Engineer: A helix methionine sits amid the site on our target, a DUF3052 domain-containing protein. The target sequence is: MAGYSKNPLSKKLGVKEGFVLYPSNAPADYPALVSPLPDNVLIVDALRPDLDMIHFFTKSRDELEAELGNLADHIKQNGMIWISWPKKASKVKTDMTEDEIRRIALPMGLVDVKVCAVDEVWSGLKLVIRRENRK

The starting minibinder is: NSLSPEEELRILLRIIERYVPSPFLRRSLEYIKEKARRAEPEEAEYVVRIAREFLRVVLNKVRRMLSQ

Modelled complex:
């Protein structure tokens, strides 16, 4: 069909050709949100070793705090974790904020590098493993 | 009856090390231990704060595992 996105979400997220991408707790329409994808991108439905990207959706600070270390165990050393939480404007109830994500991530050796909107409900913050904490 | 920052940090790190559940968090603990070893006196409170935040992460994971 004629519809297209001039700056698709996959580009904003930094999805590259050949990526293995795990969306966790993602909205049911996540495949549509990230379309079109670069060639040879594989979206998987479970954690596995050496993922290029995990995109983790949460409304709960406690959930992120409990899971983030496990997510980091499953990405490549140069991989990324996008954390998405509801925007204030969405009116979805949450105790997550950008600052709370940093408060959780930085002590464990992750660093934030980019913010973007995912859609009208979800914001995203990109985390990577701090260079000194890589193998 | 309060601990010095150095004493508190030592205790925090021993507890964290006992309960760290994952390879990534283990490497992160080693990074914090190095920061603690190198810390200047004015950095001590900051390193204690990082260690406390890290302990909370570890304990929250244990708590959720026990809750199913």
């Amino acid at each position: 069909m004629a519809g297209y996105s001039k700056n698709p979400l996959s580009k904003k997220l930094g999805v590259k050709e050949g990526f293995v991408l795990y969306p966790s707790n993602a909205p049911a329409d996540y495949p549509a949100l990230v379309s079109p994808l670069p060639d040879n991108v594989l979206i998987v439905d479970a954690l596995r070793p050496d993922l290029d990207m995990i995109h983790f959706f949460t409304k709960s600070r406690d959930e992120l705090e409990a899971e983030l270390g496990n997510l980091a165990d499953h990405i490549k050393q140069n991989g990324m974790i996008w954390i998405s939480w509801p925007k204030k404007a969405s009116k979805v109830k949450t105790d997550m904020t950008e600052d709370e994500i940093r408060r959780i991530a930085l002590p464990m050796g992750l660093v934030d590098v980019k913010v973007c909107a995912v859609d009208e409900v979800w914001s995203g913050l990109k985390l990577v493993i701090r260079r000194e904490n890589r193998k | 009856n309060s601990l010095s920052p150095e004493e508190e940090l030592r205790i925090l790190l021993r507890i964290i090390e006992r309960y760290v559940p994952s390879p990534f968090l283990r490497r992160s603990l080693e990074y914090i231990k190095e920061k603690a070893r190198r810390a200047e006196p004015e950095e001590a409170e900051y390193v204690v704060r990082i260690a406390r935040e890290f302990l909370r992460v570890v304990l929250n994971k244990v708590r959720r595992m026990l809750s199913q």

Analyst: That is target Met108. None of these binders has been made or assayed, so every structure and outcome is a prediction.

Engineer: Binder Tyr31 lies against target Arg130, Glu132 and Asn133, and binder Phe54 against target Met108. Does p.Tyr31Phe with p.Phe54Leu enhance binding?

Analyst: No, predicted binding falls, with no reliable pose. Losing the hydroxyl, the ring at 54, or both could be responsible.

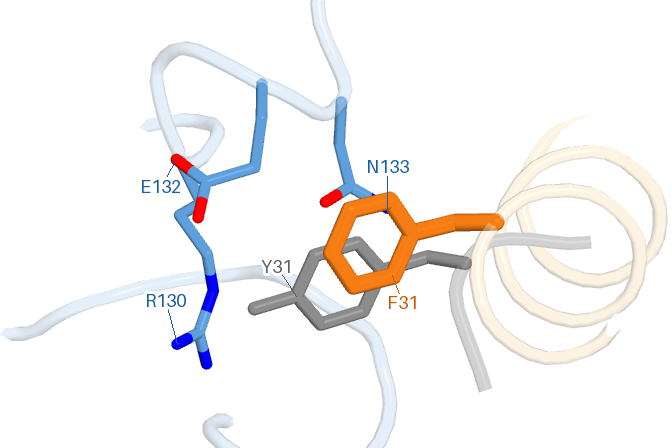
p.Tyr31Phe near target Arg130, Glu132 and Asn133, with the old side chain gray, the new orange and target residues blue. In every panel, a dashed line is a polar contact in that particular model; the description keeps to bonds found in a majority of the models.

Engineer: Binder Lys61 only grazes target Ala66 and Asn70. Would switching to p.Phe54Leu with p.Lys61Tyr improve our hit?

Analyst: No, a large predicted setback. Both variants share Leu54, which may cover the methionine poorly, but neither isolates it.

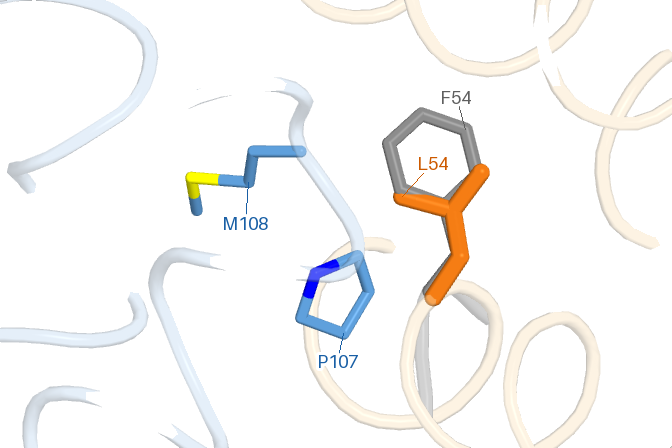
p.Phe54Leu near target Pro107 and Met108.

Engineer: Binder Phe24 nestles among target Ala72, Asp73, Met108, Leu110 and Ile129. Binder Ser28 hydrogen-bonds to target Met108's backbone, and binder Asn60 to target Asp62 and Glu65. Is binding worse after p.Phe24Ala, p.Ser28Arg, p.Tyr31Gln and p.Asn60Arg?

Analyst: Yes, computed binding is far worse. Removing two rings while enlarging two polar residues plausibly spoils the fit.

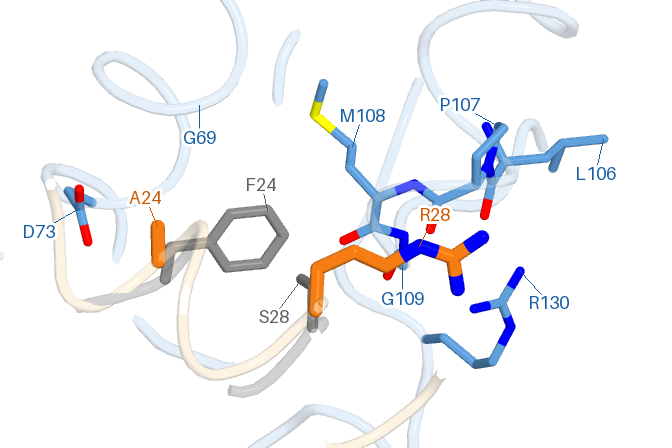
p.Phe24Ala and p.Ser28Arg overlaid on the parent pose, near target Asp73 and Met108.

Engineer: Binder Arg27 touches target Lys135, another positive charge. Would ordering p.Arg27Asp give me a better binder?

Analyst: No, a much worse one is predicted. Charge alone suggests otherwise, so perhaps arginine's reach matters more.

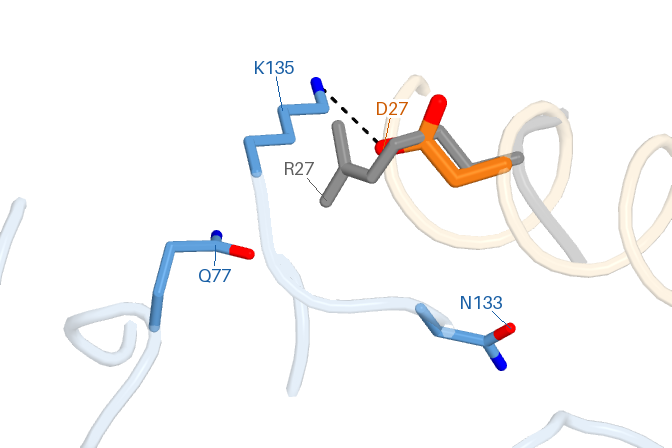
p.Arg27Asp near target Gln77, Asn133 and Lys135.

Engineer: Binder Ile50 rests on target Pro107, and binder Arg63 salt-bridges target Asp62. Does combining p.Phe24Tyr, p.Ile50Gln, p.Lys61Gln and p.Arg63Lys enhance binding?

Analyst: No, modelled binding drops sharply. A hydroxyl may not suit Phe24's largely nonpolar pocket, though any of the four could contribute.

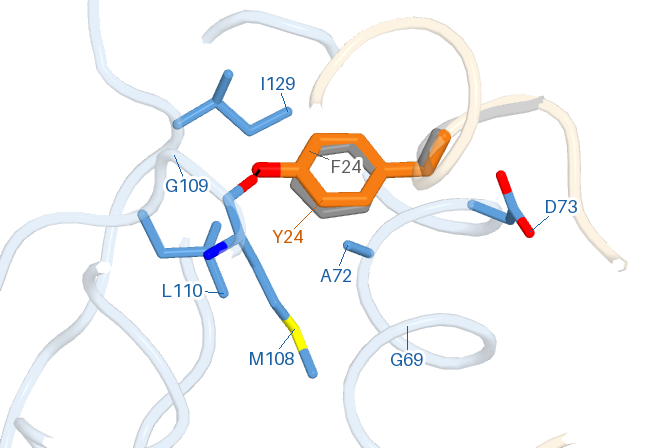
p.Phe24Tyr near target Ala72, Met108, Leu110 and Ile129.

Engineer: Binder Arg64 leans on target Ala66. Would swapping the parent sequence for p.Arg64Glu be an improvement?

Analyst: No, a major setback in the prediction. Nearby target Asp62, Glu63 and Glu67 probably repel another acid.

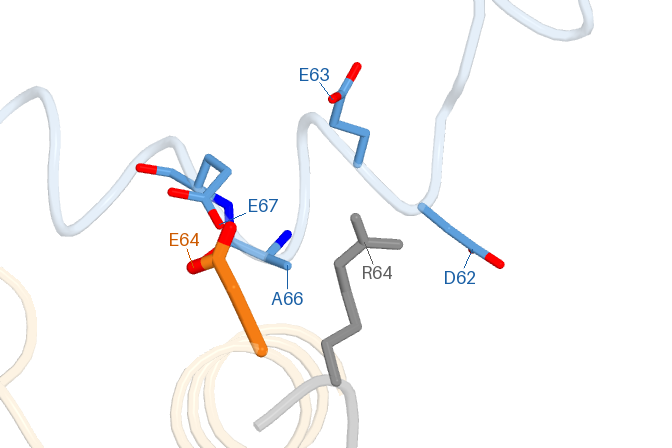
p.Arg64Glu overlaid on the parent pose, near target Asp62, Glu63, Ala66 and Glu67.

Engineer: Binder Arg56 just brushes target Glu65. Is the binder worse after p.Arg56Val with p.Arg63Lys?

Analyst: Yes, it is expected to bind far worse. Valine removes a positive charge near target acids, and lysine may bridge less well.

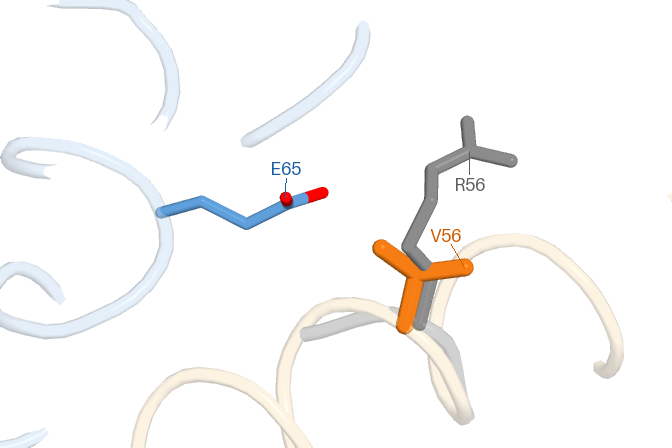
p.Arg56Val overlaid on the parent pose, near target Glu65.

Engineer: Binder Ser22 hydrogen-bonds to target Asp73. Binder Glu53 touches target Arg103 and Pro107, near the like-charged target Glu65. Would ordering p.Ser22Ala with p.Glu53Ser get me a better binder?

Analyst: No, a far worse one, by prediction. Alanine lacks the bonding hydroxyl, and serine may be too short to pack at 53.

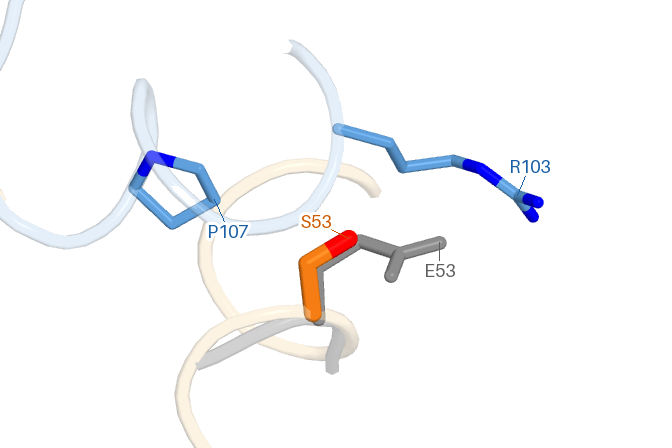
p.Glu53Ser near target Arg103 and Pro107.

Engineer: Does p.Phe54Trp, enlarging the ring on target Met108, enhance binding?

Analyst: No, it greatly reduces predicted binding, and no dependable pose emerges. The space seems too tight for an indole.

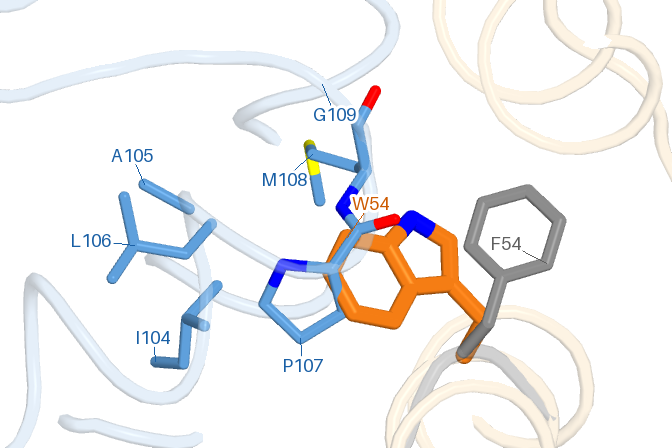
p.Phe54Trp overlaid on the parent pose, near target Pro107 and Met108.

Engineer: Would p.Arg27Tyr with p.Arg64Leu, at the contacts with target Lys135 and Ala66, improve our hit?

Analyst: No, a large computed setback, so the start remains the parent sequence. Hydrophobic bulk apparently cannot replace at least one of these arginines.

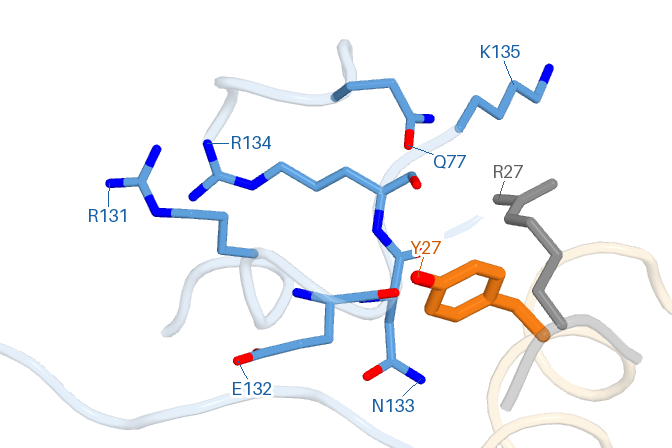
p.Arg27Tyr overlaid on the parent pose, near target Asn133 and Lys135.

Engineer: Is binding worse after p.Ser22Thr with p.Ile50Gln, where the binder meets target Asp73 and Pro107?

Analyst: No, predicted binding is far better, and this becomes the parent sequence. Both contacts persist. Binder Tyr31 gains packing against target Pro107 and Gly109 and a hydrogen bond to target Arg130, while binder Glu53 and Val57 release target Pro107 and Met108, respectively. The binder may settle more favorably, through either mutation or both.

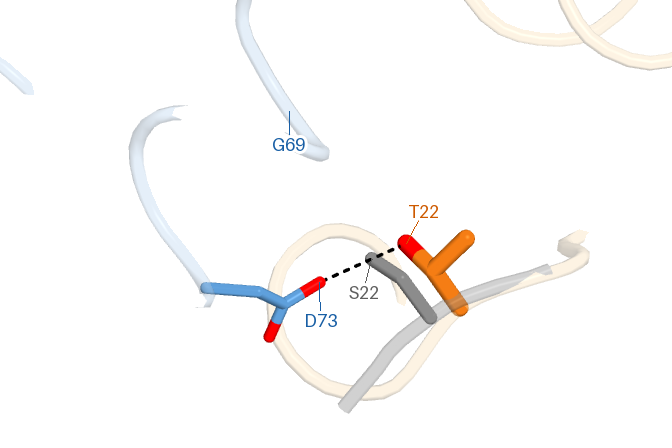
p.Ser22Thr near target Gly69 and Asp73.

Engineer: Would ordering p.Phe24Gln, replacing the ring beside target Leu110 and Ile129, give me a better binder?

Analyst: No, a much worse one is expected. A polar amide probably cannot reproduce the ring's hydrophobic packing.

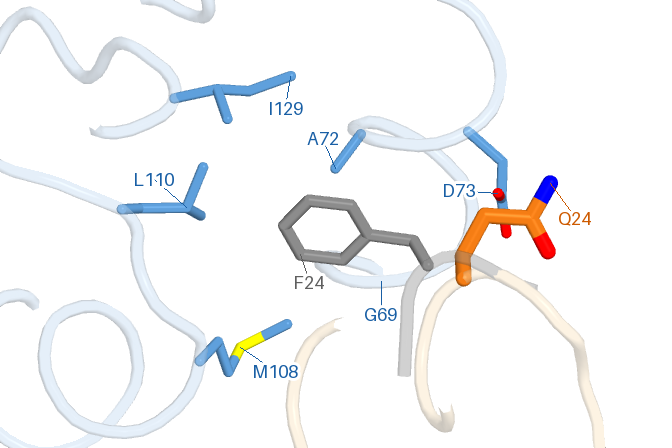
p.Phe24Gln overlaid on the parent pose, near target Met108, Leu110 and Ile129.

Engineer: Beside that pocket, binder Leu25 covers target Gly69. Does p.Phe24Lys with p.Leu25Thr enhance binding?

Analyst: No, computed binding falls steeply. Burying a charge is likely costly, and threonine may add to the loss.

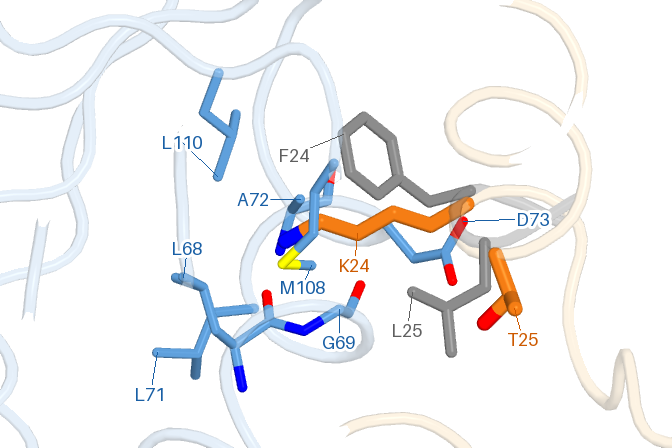
p.Phe24Lys and p.Leu25Thr overlaid on the parent pose, near target Gly69, Ala72 and Met108.

Engineer: Binder Glu53 now salt-bridges target Arg61 and touches target Arg103, still near target Glu65. Would switching to p.Glu53Ile improve our hit?

Analyst: Yes, a predicted improvement, and it carries forward. Ile53 keeps the Arg103 contact, and binder Thr22, Arg56 and Val57 gain packing on target Asp73, Glu65 and Met108, respectively. Binder Phe24 loses target Asp73, and binder Leu25 loses target Gly69. Relieving repulsion while keeping bulk may outweigh the lost bridge.

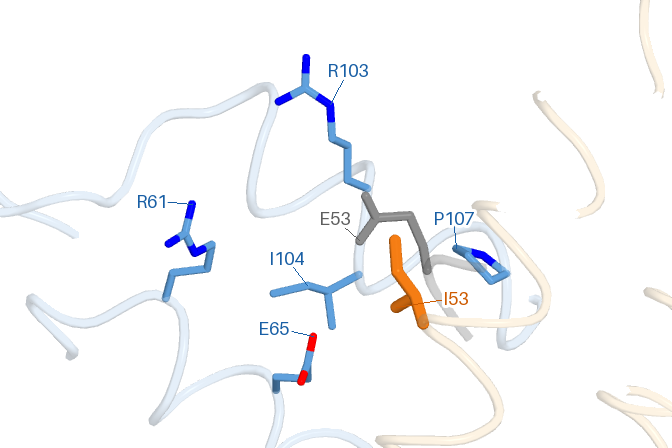
p.Glu53Ile near target Arg61, Glu65 and Arg103.

Engineer: Binder Lys35 has no lasting contact, while binder Lys61 now hydrogen-bonds to target Asn70 and salt-bridges target Asp73. Is binding worse after p.Lys35Leu with p.Lys61Ser?

Analyst: No, modelled binding is better, and both are kept. Ser61 hydrogen-bonds to the backbone of target Glu65 and Ala66, and binder Phe24 and Leu25 regain their lost contacts. A smaller residue may seat the helix better, though Leu35 could contribute.

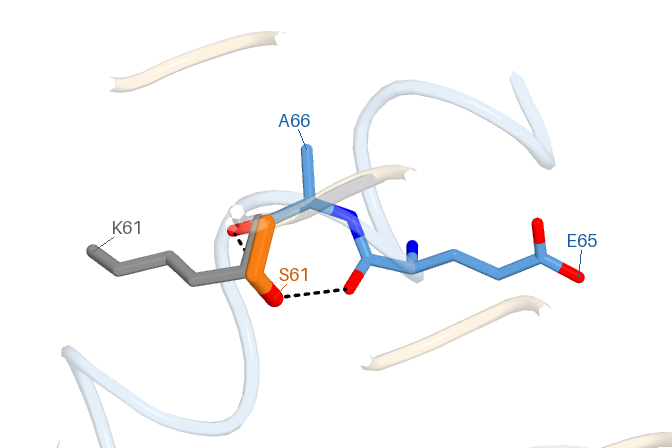
p.Lys61Ser near target Glu65 and Ala66, with the old binder overlaid on the new pose.

Engineer: Binder Asn60 hydrogen-bonds to target Glu65 and touches target Ala66; binder Pro21, Glu40 and Val62 lack persistent contacts. Would ordering p.Pro21Val, p.Glu40Lys, p.Asn60Met and p.Val62Ala together give me a better binder?

Analyst: Yes, a better one is predicted, and all four enter the parent sequence. Met60 lies across target Asp62, Glu65 and Ala66. Broader packing may repay the lost hydrogen bond, but the other three could act indirectly.

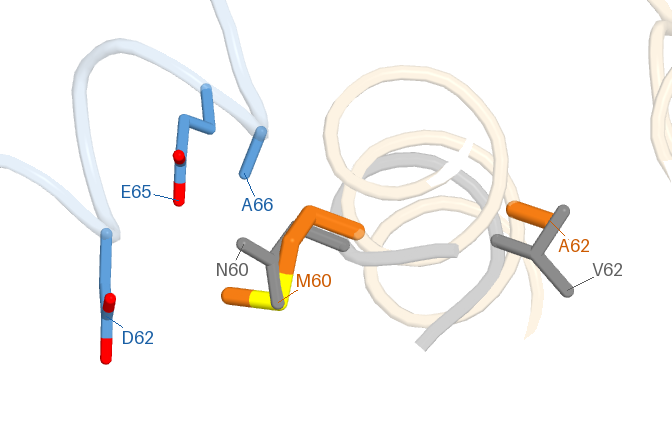
p.Asn60Met and p.Val62Ala with target Asp62, Glu65 and Ala66.

Engineer: Binder Gln50 and Phe54 rest on target Pro107 and Met108. Does p.Gln50Met with p.Phe54Met enhance binding?

Analyst: No, predicted binding is much reduced and the pose changes. Met50 meets target Ala32, and Met54 has no stable partner, suggesting the old pair helps position the binder.

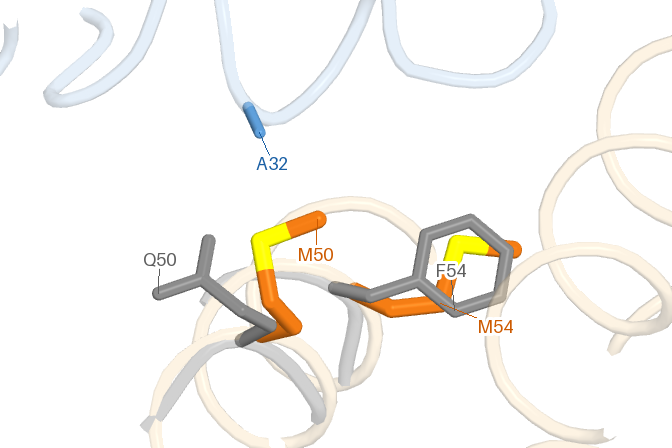
p.Gln50Met and p.Phe54Met with target Ala32, the old binder overlaid on the new pose.

Engineer: Binder Ile53 touches target Arg103 and Pro107, with binder Phe24, Leu25 and Met60 seated as before. Would adopting p.Phe24Trp, p.Leu25Gln, p.Ile53Gln and p.Met60Asn improve our hit?

Analyst: No, a large predicted setback, without a trustworthy pose. Tryptophan may crowd the pocket while three hydrophobic contacts turn polar; the effects cannot be separated.

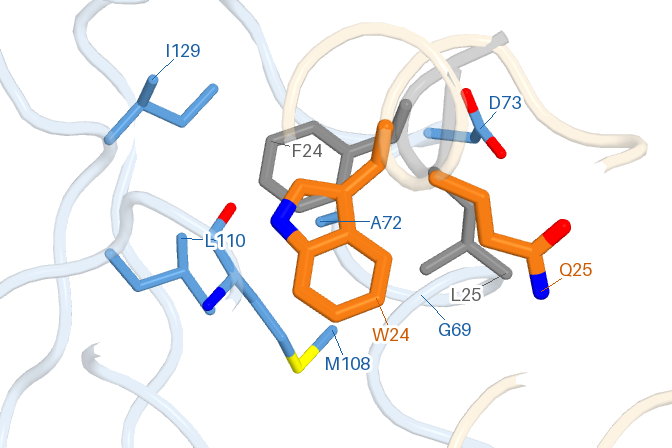
p.Phe24Trp and p.Leu25Gln overlaid on the parent pose, near target Gly69, Met108 and Leu110.

Engineer: Which design is best overall?

Analyst: The variant that adds Met60 and its three companions, retaining Thr22, Leu35, Gln50, Ile53 and Ser61. Its interface is confidently modelled, and it is predicted to bind far better than the start: NSLSPEEELRILLRIIERYVVTPFLRRSLEYIKELARRAKPEEAEYVVRQARIFLRVVLMSARRMLSQ

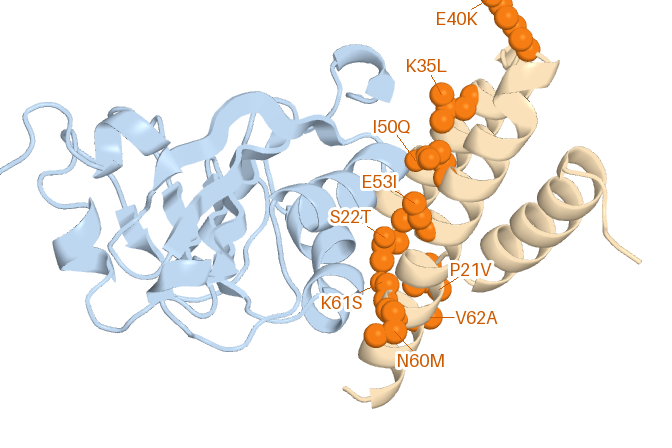
The final complex, target pale blue and binder pale orange, with side chains that differ from the start as orange spheres.

Engineer: What does this target want from a binder?

Analyst: The predictions favor phenylalanines at binder positions 24 and 54 around target Met108, with Leu25 alongside. Binder hydroxyls supply hydrogen bonds: Thr22 to target Asp73, Ser28 to target Met108's backbone, and Tyr31 to target Arg130. Binder Gln50 and hydrophobic Ile53 cover target Pro107. The target's acidic helix suits binder Met60 flanked by Arg56 and Arg64, which salt-bridge it, although several of these preferences rest on combined mutations.

The predictions disfavor polar or charged replacements for binder Phe24, tryptophan at 54, and acids at 53 or in place of Arg27 or Arg64.